The target is endolysin.

Target sequence: MNLSEKGENLLKSIEVLSTQPYDDQKGIKSAPIKSWVKGATIGYGYLISESEWPKYKNGITVQQADALYDAKIKPYVDAVNSSIKVKISQNQFDALVILCYNIGITGFKGSSVVKMINGQPTSYKSLEAAWKAWNKSQGKVNQGVINRRNAEWNIYTKGVYSRW

Starting minibinder: MQSVRFFRDEGQFAFEPDASEEAKSLPFPLLRRRDRAGHPDAEVVRRVRYRGLTVELLTDGTLLVSAEDLTAFTADQVEEALEYAESQ

In silico complex, binder last:
């Protein structure tokens, strides 16, 4: 399966788009930067390596930014496809990709969320509990992460695509 | 004891600079790309000691770097310790 247009547009909506390279540590107002720095960024948060600088120094089109984002998301799409062994709906797939993008591929593949969807037992009493347990940033419960989990859960259960 | 959580993002180590005073006080320009959520039940897979840094690789895919005083270390020293921990 692939991420739907609705799912991709939702993920893109929380990113800043720039067709010109900028210094991520200074923000988008630094666009355009004239030389590569560690943190050089373009498109929807695409991190430019030093070796890639000649390719991006003069900017990109929106179509090129979209292609970079598709490439950036693909490993997470692949992780959901390889991990989920049961049939799921498009909105369930989208929610899982959005979750995987936030918790990382390693965390996703080993998660109780994946186990429970595949019918394996865990210590959680429900899939919702397992999903919403991913609620910390730097070891502390974080309200922004909680809001994201709630929005993802609404995608998964209701097909409601709302920003967090 | 001070600690900061890192993760590898697009081939580079990143951390959340606004998540703690320890992270904000670090003297090096490691880039934060996006929030990476952690799990309360993450367990240590590997723990290494590297030149005064302790690095713990966790089941949620993150790395916890700790020392008595993290400000005593450069970005290169921290990155070297992170690379070492991943290679073990």
């Amino acid at each position: 399966m692939n991420l739907s247009e609705k799912g991709e547009n939702l993920l893109k909506s929380i990113e800043v788009l720039s067709t010109q390279p900028y210094d991520d540590q200074k923000g988008i107002k630094s666009a355009p930067i004239k030389s590569w720095v560690k943190g050089a960024t373009i498109g929807y948060g695409y991190l430019i390596s030093e070796s890639e600088w000649p390719k991006y120094k003069n900017g990109i089109t929106v179509q090129q930014a979209d292609a970079l984002y598709d490439a950036k998301i693909k490993p997470y799409v692949d992780a959901v496809n390889s991990s989920i062994k049961v049939k799921i709906s498009q909105n369930q797939f989208d929610a899982l990709v959005i979750l995987c993008y936030n918790i990382g591929i390693t965390g996703f593949k080993g998660s109780s969320v994946v186990k429970m969807i595949n019918g394996q037992p865990t210590s959680y009493k429900s899939l919702e509990a397992a999903w919403k347990a991913w609620n910390k940033s730097q070891g502390k419960v974080n309200q922004g992460v909680i809001n994201r989990r709630n929005a993802e859960w609404n995608i998964y259960t209701k097909g409601v695509y709302s920003r967090w | 004891m001070q600690s900061v959580r890192f993760f590898r993002d697009e081939g580079q180590f990143a951390f959340e600079p606004d998540a703690s005073e320890e992270a904000k006080s670090l003297p090096f320009p490691l880039l934060r790309r996006r929030d990476r959520a952690g799990h309360p039940d993450a367990e240590v897979v590997r723990r290494v000691r590297y030149r005064g840094l302790t690095v713990e690789l966790l089941t949620d895919g993150t790395l916890l770097v700790s020392a008595e005083d993290l400000t005593a270390f450069t970005a290169d020293q921290v990155e070297e310790a992170l690379e070492y921990a991943e290679s073990q």

All structures and binding effects here are computed predictions, not measurements.

Round 1 is the P29S/R36Y variant. Predicted verdict: a weaker binder than the start. Originally, binder Arg36 lies against target Ile103 and Gly104, while Pro29 only grazes target Gln25. The variant has no reliable pose. Losing the arginine's packing is a plausible cause, but the two loop mutations can't be separated. The start remains the current lead.

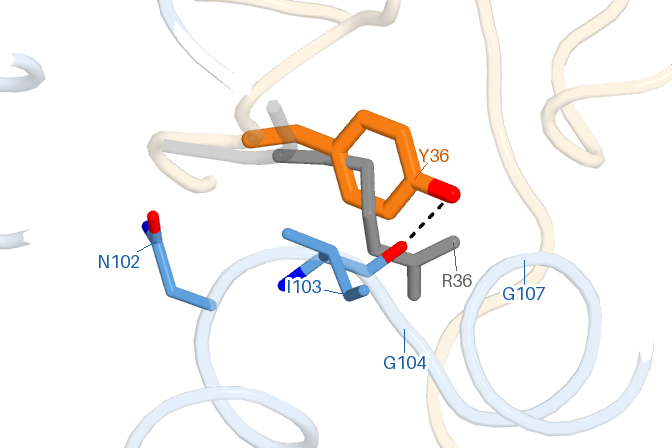
R36Y beside target Asn102, Ile103 and Gly104, with the old side chain gray, the new one orange and target residues blue. Throughout, dashed lines are the polar contacts of just the one model drawn; the text goes by what most predictions agree on, which may be fewer bonds.

After G61L/E79D in round 2, the binder is predicted to hold the target more loosely than the current lead does. Binder Gly61 is a strand residue skimming target Thr106, and Glu79, on the second helix, forms a salt bridge with target Lys38. Aspartate keeps the charge but may lack the reach, though the variant's placement is too uncertain to check.

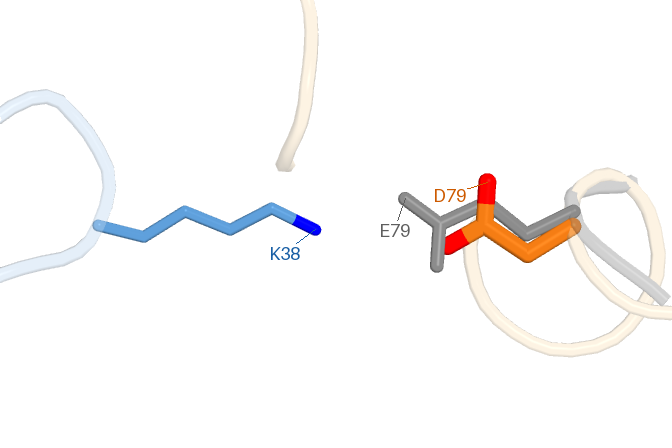
E79D near target Lys38, overlaid on the earlier pose.

With R5Y introduced in round 3, predicted affinity rises. Position 5, on the binder's first strand, keeps its backbone hydrogen bond to target Gln138, and the tyrosine adds packing against Gln138 and Gly139. A flat ring probably suits this loop because glycine leaves the backbone exposed. Binder Pro29 also settles against target Gln25. This becomes the current lead.

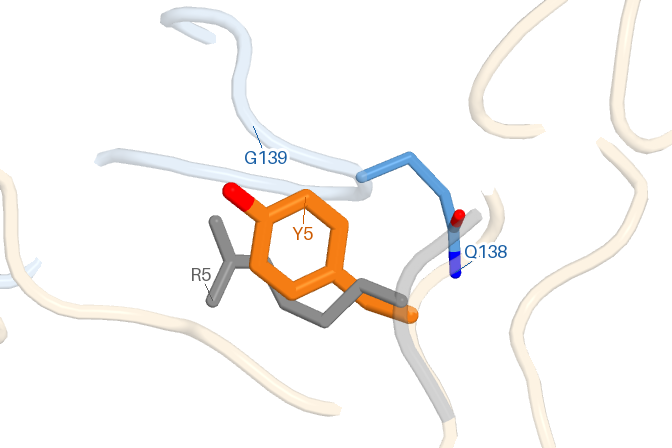
R5Y beside target Gln138 and Gly139.

Round 4 brings L30K/G38T, and the computed verdict is an improved binder. Binder Thr38 preserves the glycine's backbone-to-backbone hydrogen bond with target Lys136 and adds a bond to the backbone of Gly139. Lys30 only brushes target Gln25 and Lys38, where leucine had no stable contact. Elsewhere, binder Asp41 bonds to target Tyr124 and binder Ser20 meets target Lys140, while binder Arg34 lets go of target Tyr101. Threonine looks the likelier contributor, but it isn't tested alone. Both mutations carry forward.

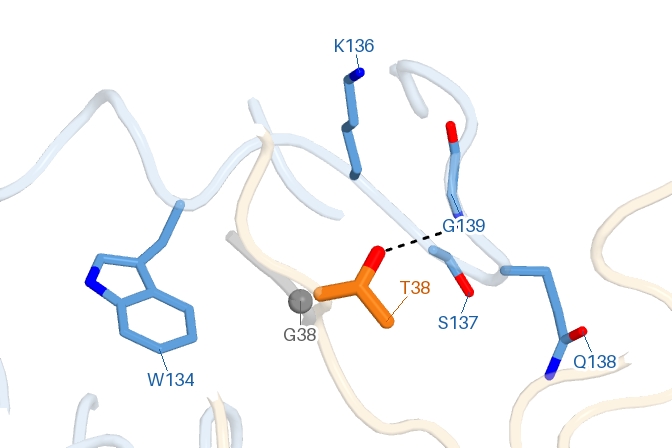
G38T along the target loop from Trp134 to Gly139.

After E16R/R33K/D41F/E79S in round 5, the modelled grip is far looser than the current lead's. Binder Phe41 cannot make the aspartate's hydrogen bond to target Tyr124, and Ser79 gives up the salt bridge with target Lys38. Binder positions 16 and 33 had only marginal contacts, so those lost polar pairings are the natural suspects.

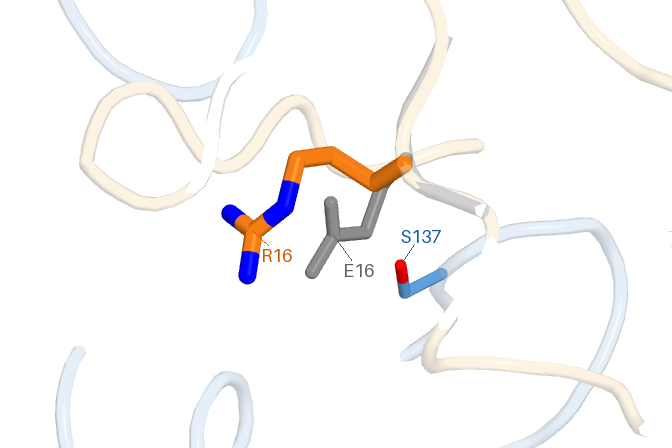
E16R near target Ser137.

With Q12R/A23E/D35L/D60E in round 6, predicted affinity falls sharply, and no dependable pose emerges. In the current lead, binder Gln12 rests on target Leu47 and Asp60 on target Trp134, while binder Ala23 and Asp35 hardly engage. Longer side chains may fit poorly at the packed sites, but any of the four could be responsible.

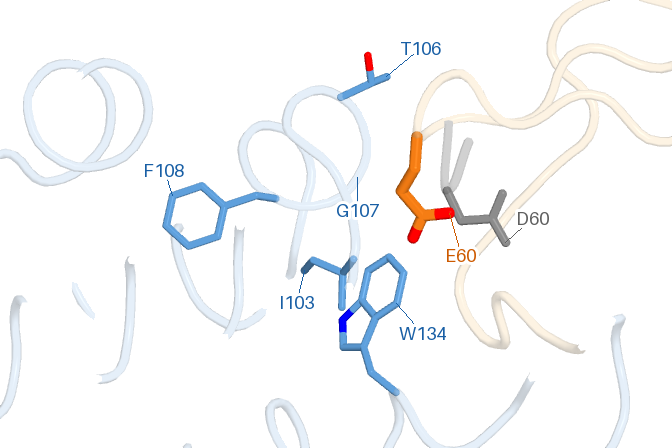
D60E overlaid on the earlier pose, near target Ile103, Thr106 and Trp134.

Round 7 tries E16D/A19D/T62S/A67G. Predicted verdict: a roughly equivalent binder. Binder Asp19 loses the alanine's packing on target Ser137 and Gln138, Asp16 stays peripheral, and strand positions 62 and 67 have no lasting target contact either way. A new backbone hydrogen bond from binder Asp35 to target Asn102 may offset the loss. The current lead stays.

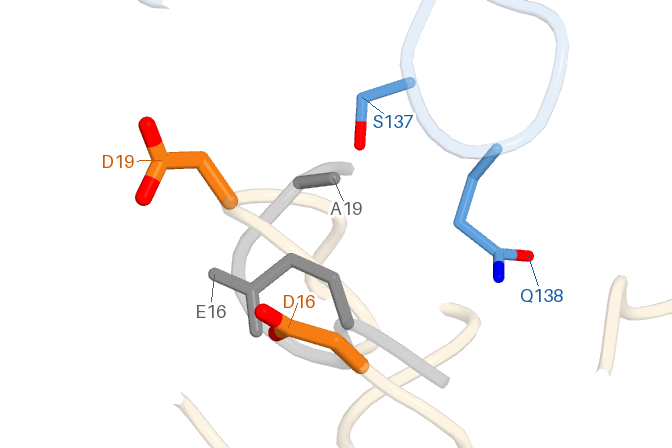
A19D and E16D near target Ser137 and Gln138.

After P29R in round 8, the binder is expected to hold on far more loosely. Binder Pro29's backbone hydrogen bond to target Gln25 gives way to a salt bridge from arginine to target Asp24. However, the pose moves, and binder Ala19 and Ser20 lose their packing on target Gln138 and Lys140. The new charge pair seems to cost more elsewhere than it earns.

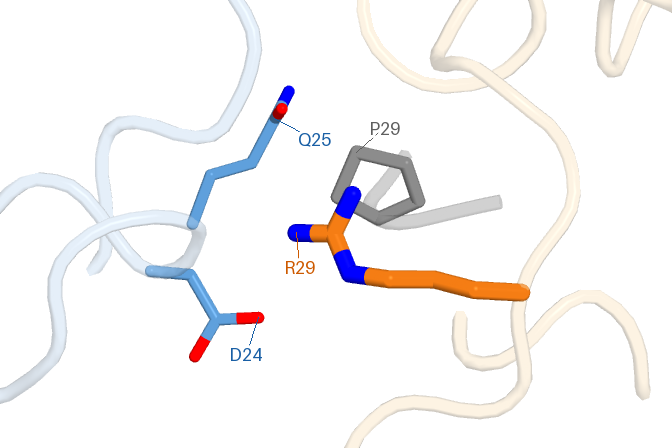
P29R near target Asp24 and Gln25, with the old binder overlaid on the new pose.

With D41P introduced in round 9, computed affinity drops steeply, and the binder can't be placed with confidence. Proline has no way to replace binder Asp41's hydrogen bond to target Tyr124. Its ring also restricts the backbone, which may distort the neighboring binding loop.

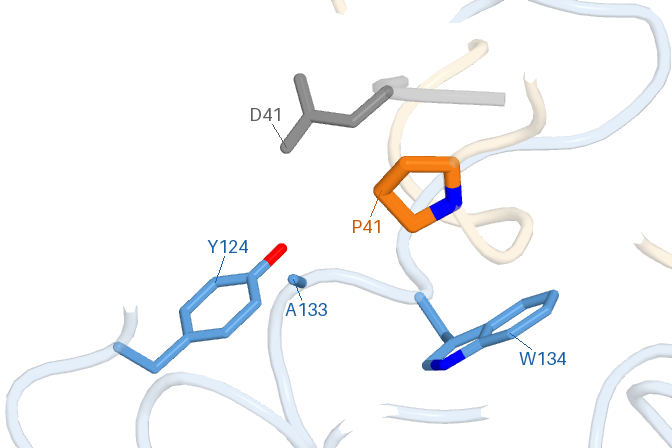
D41P overlaid on the earlier pose, near target Tyr124, Ala133 and Trp134.

Round 10 is Y5T, and the prediction is a badly impaired binder. Binder Thr5 keeps neither the tyrosine's packing on target Gln138 and Gly139 nor its backbone hydrogen bond. Binder Thr38 also loses its bond to target Gly139. Threonine is comfortable in strands, so the likelier problem is that it is too small to cover this surface.

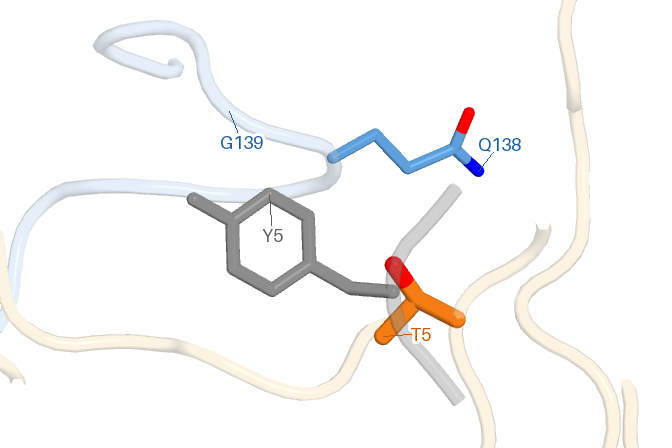
Y5T beside target Gln138 and Gly139.

After E10D/P29L/R34E/D76Y in round 11, the predicted hold is far weaker than the current lead's, with no trustworthy pose. Beforehand, binder Glu10 lies against target Lys72, Pro29 bonds to target Gln25, Arg34 bonds to the backbone of target Gly45, and Asp76 grazes target Lys38. Reversing the charge at 34 looks attractive with that positive Lys72 nearby, but no benefit shows in this combination.

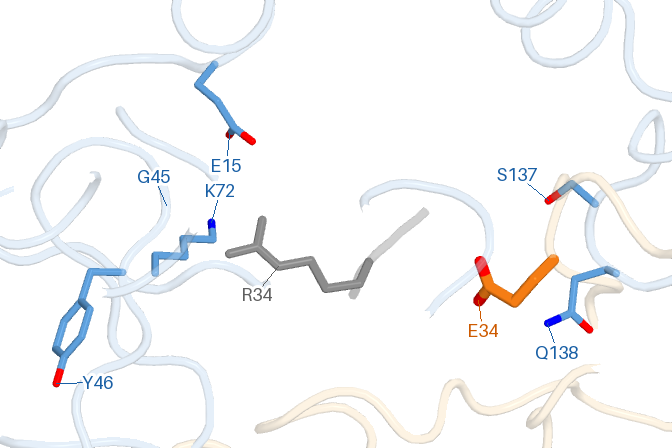
R34E overlaid on the earlier pose, near target Gly45 and Lys72.

With R36L/A37Y in round 12, modelled affinity falls a long way. In the current lead, binder Arg36 and Ala37 both hydrogen bond to the backbone of target Asn102, and the arginine covers target Ile103 and Gly104. Leucine has no polar tip, and tyrosine may crowd this close backbone approach. Both ideas are guesses, since the variant's pose is unresolved.

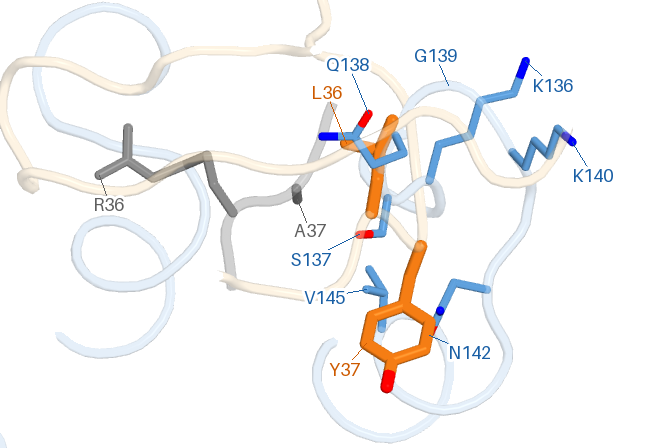
R36L and A37Y overlaid on the earlier pose, near target Lys136, Asn142 and Val145.

Round 13 combines E16D/A19D/P29R/E80R. Predicted verdict: an improved binder. Where binder Glu16 only skimmed the target, Asp16 hydrogen bonds to target Ser137 and, through its backbone, to Gln138. Binder Arg34 also regains its packing on target Tyr101. Binder Asp19 and Arg29 trade the earlier contacts for light touches on target Asn142 and Gln25, and position 80 has no stable contact before or after.

E16D/A19D was part of a neutral set in round 7, and P29R alone did badly in round 8. The contacts don't explain why this combination behaves differently, so no single mutation gets the credit. All four join the current lead.

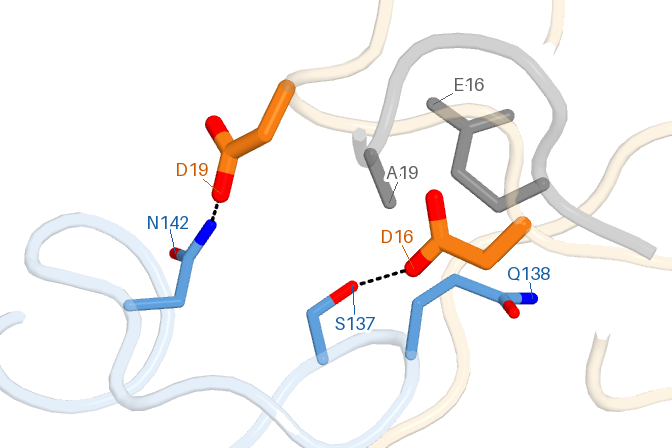
E16D and A19D near target Ser137, Gln138 and Asn142.

After Y5R/Q12R in round 14, the binder is predicted to hold far more loosely. Binder Arg12 keeps the glutamine's packing on target Leu47 and adds hydrogen bonds to the backbones of target Lys38 and Ile48. But binder Arg5 disengages, and Asp16 and Thr38 lose their bonds to the target's Ser137 to Gly139 stretch. Given rounds 3 and 10, removing the tyrosine probably does the damage.

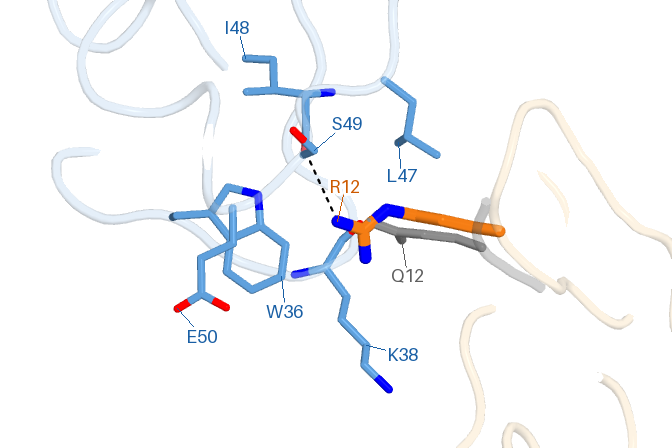
Q12R beside target Lys38, Leu47 and Ile48.

With G61L introduced in round 15, predicted affinity holds about steady. Binder Leu61 sits against target Thr106, which glycine scarcely reached, but binder His39 loses contact with target Tyr124 and Ala133. Gains and losses apparently cancel, and the mutation isn't kept. This points toward E79D as the problem in round 2, although the background has since changed.

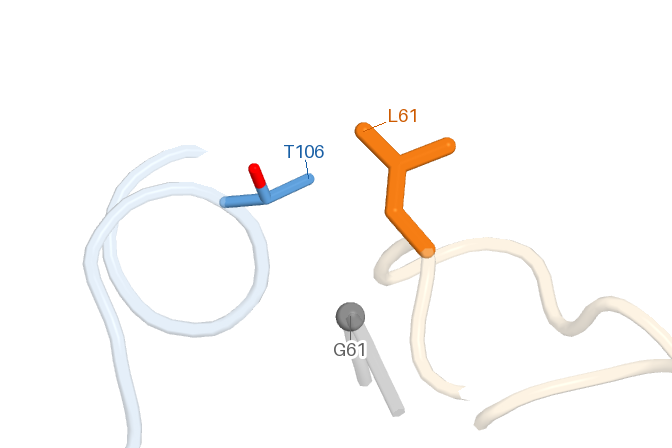
G61L beside target Thr106.

Round 16 tests D16Q/R34I/A37L/P40T, and the computed verdict is a much poorer binder with no credible pose. All four binder positions were engaged: Asp16 with target Ser137 and Gln138, Arg34 with target Tyr76 and Tyr101, Ala37 with target Asn102, and Pro40 with target Lys136. Lost hydrogen bonds and extra bulk at 37 could both contribute.

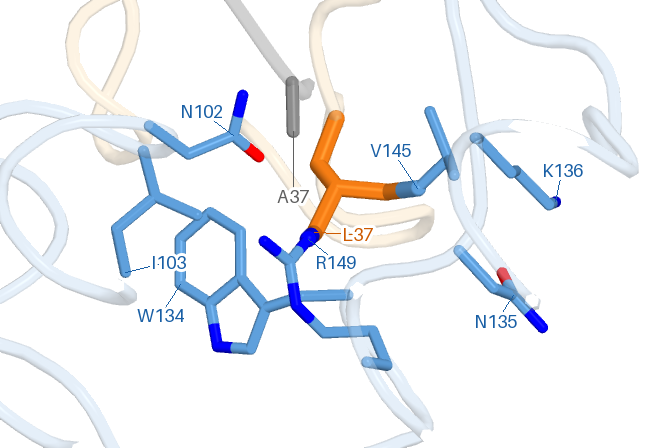
A37L among target Asn102, Trp134, Val145 and Arg149.

After R34V in round 17, the expected hold is far looser than the current lead's. Binder Arg34 hydrogen bonds to target Tyr76 and the backbone of Tyr101 while lying against Tyr101. Valine does none of this, the binder repositions, and its Asp16 loses the backbone bond to target Gln138. The site appears to need both length and a hydrogen-bonding tip.

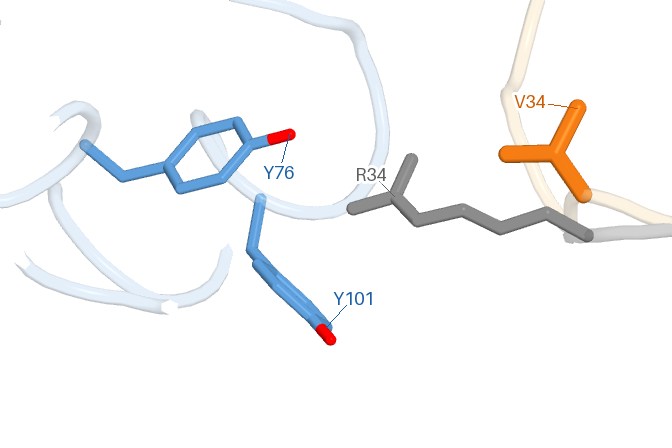
R34V near target Tyr76 and Tyr101.

The best design overall comes from round 13 and carries R5Y/E16D/A19D/P29R/L30K/G38T/E80R. It is predicted to bind far better than the start, with a confidently modelled interface.

Final sequence: MQSVYFFRDEGQFAFDPDDSEEAKSLPFRKLRRRDRATHPDAEVVRRVRYRGLTVELLTDGTLLVSAEDLTAFTADQVERALEYAESQ

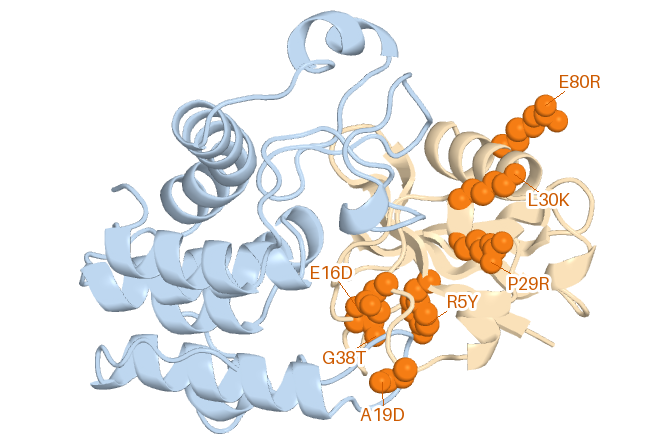
The final complex, with the target pale blue, the binder pale orange and side chains that differ from the start as orange spheres.

The predictions favor a binder that engages the target's Lys136 to Gly139 loop from several positions. Tyrosine at binder position 5 has the clearest support, beating both arginine and threonine. Short hydrogen-bonding residues, Asp16 and Thr38, accompany it, though each arrived with other mutations.

They also favor preserving the binder's central loop: Arg34 reaching target Tyr76 and Tyr101, Arg36 on target Ile103, a small Ala37 against target Asn102, and Asp41 bonding to target Tyr124. Single mutations back up 34 and 41. The evidence is less direct for the others, as it is for binder His39 and Asp60 on target Trp134, and for binder Glu10 and Glu79 pairing with target Lys72 and Lys38.

By these predictions, avoid small branched residues at binder positions 5 and 34, proline at 41, and probably bulk at 37 or a shorter side chain at 79. Be wary of any new contact, even a salt bridge, that comes at the expense of those around target Gln138.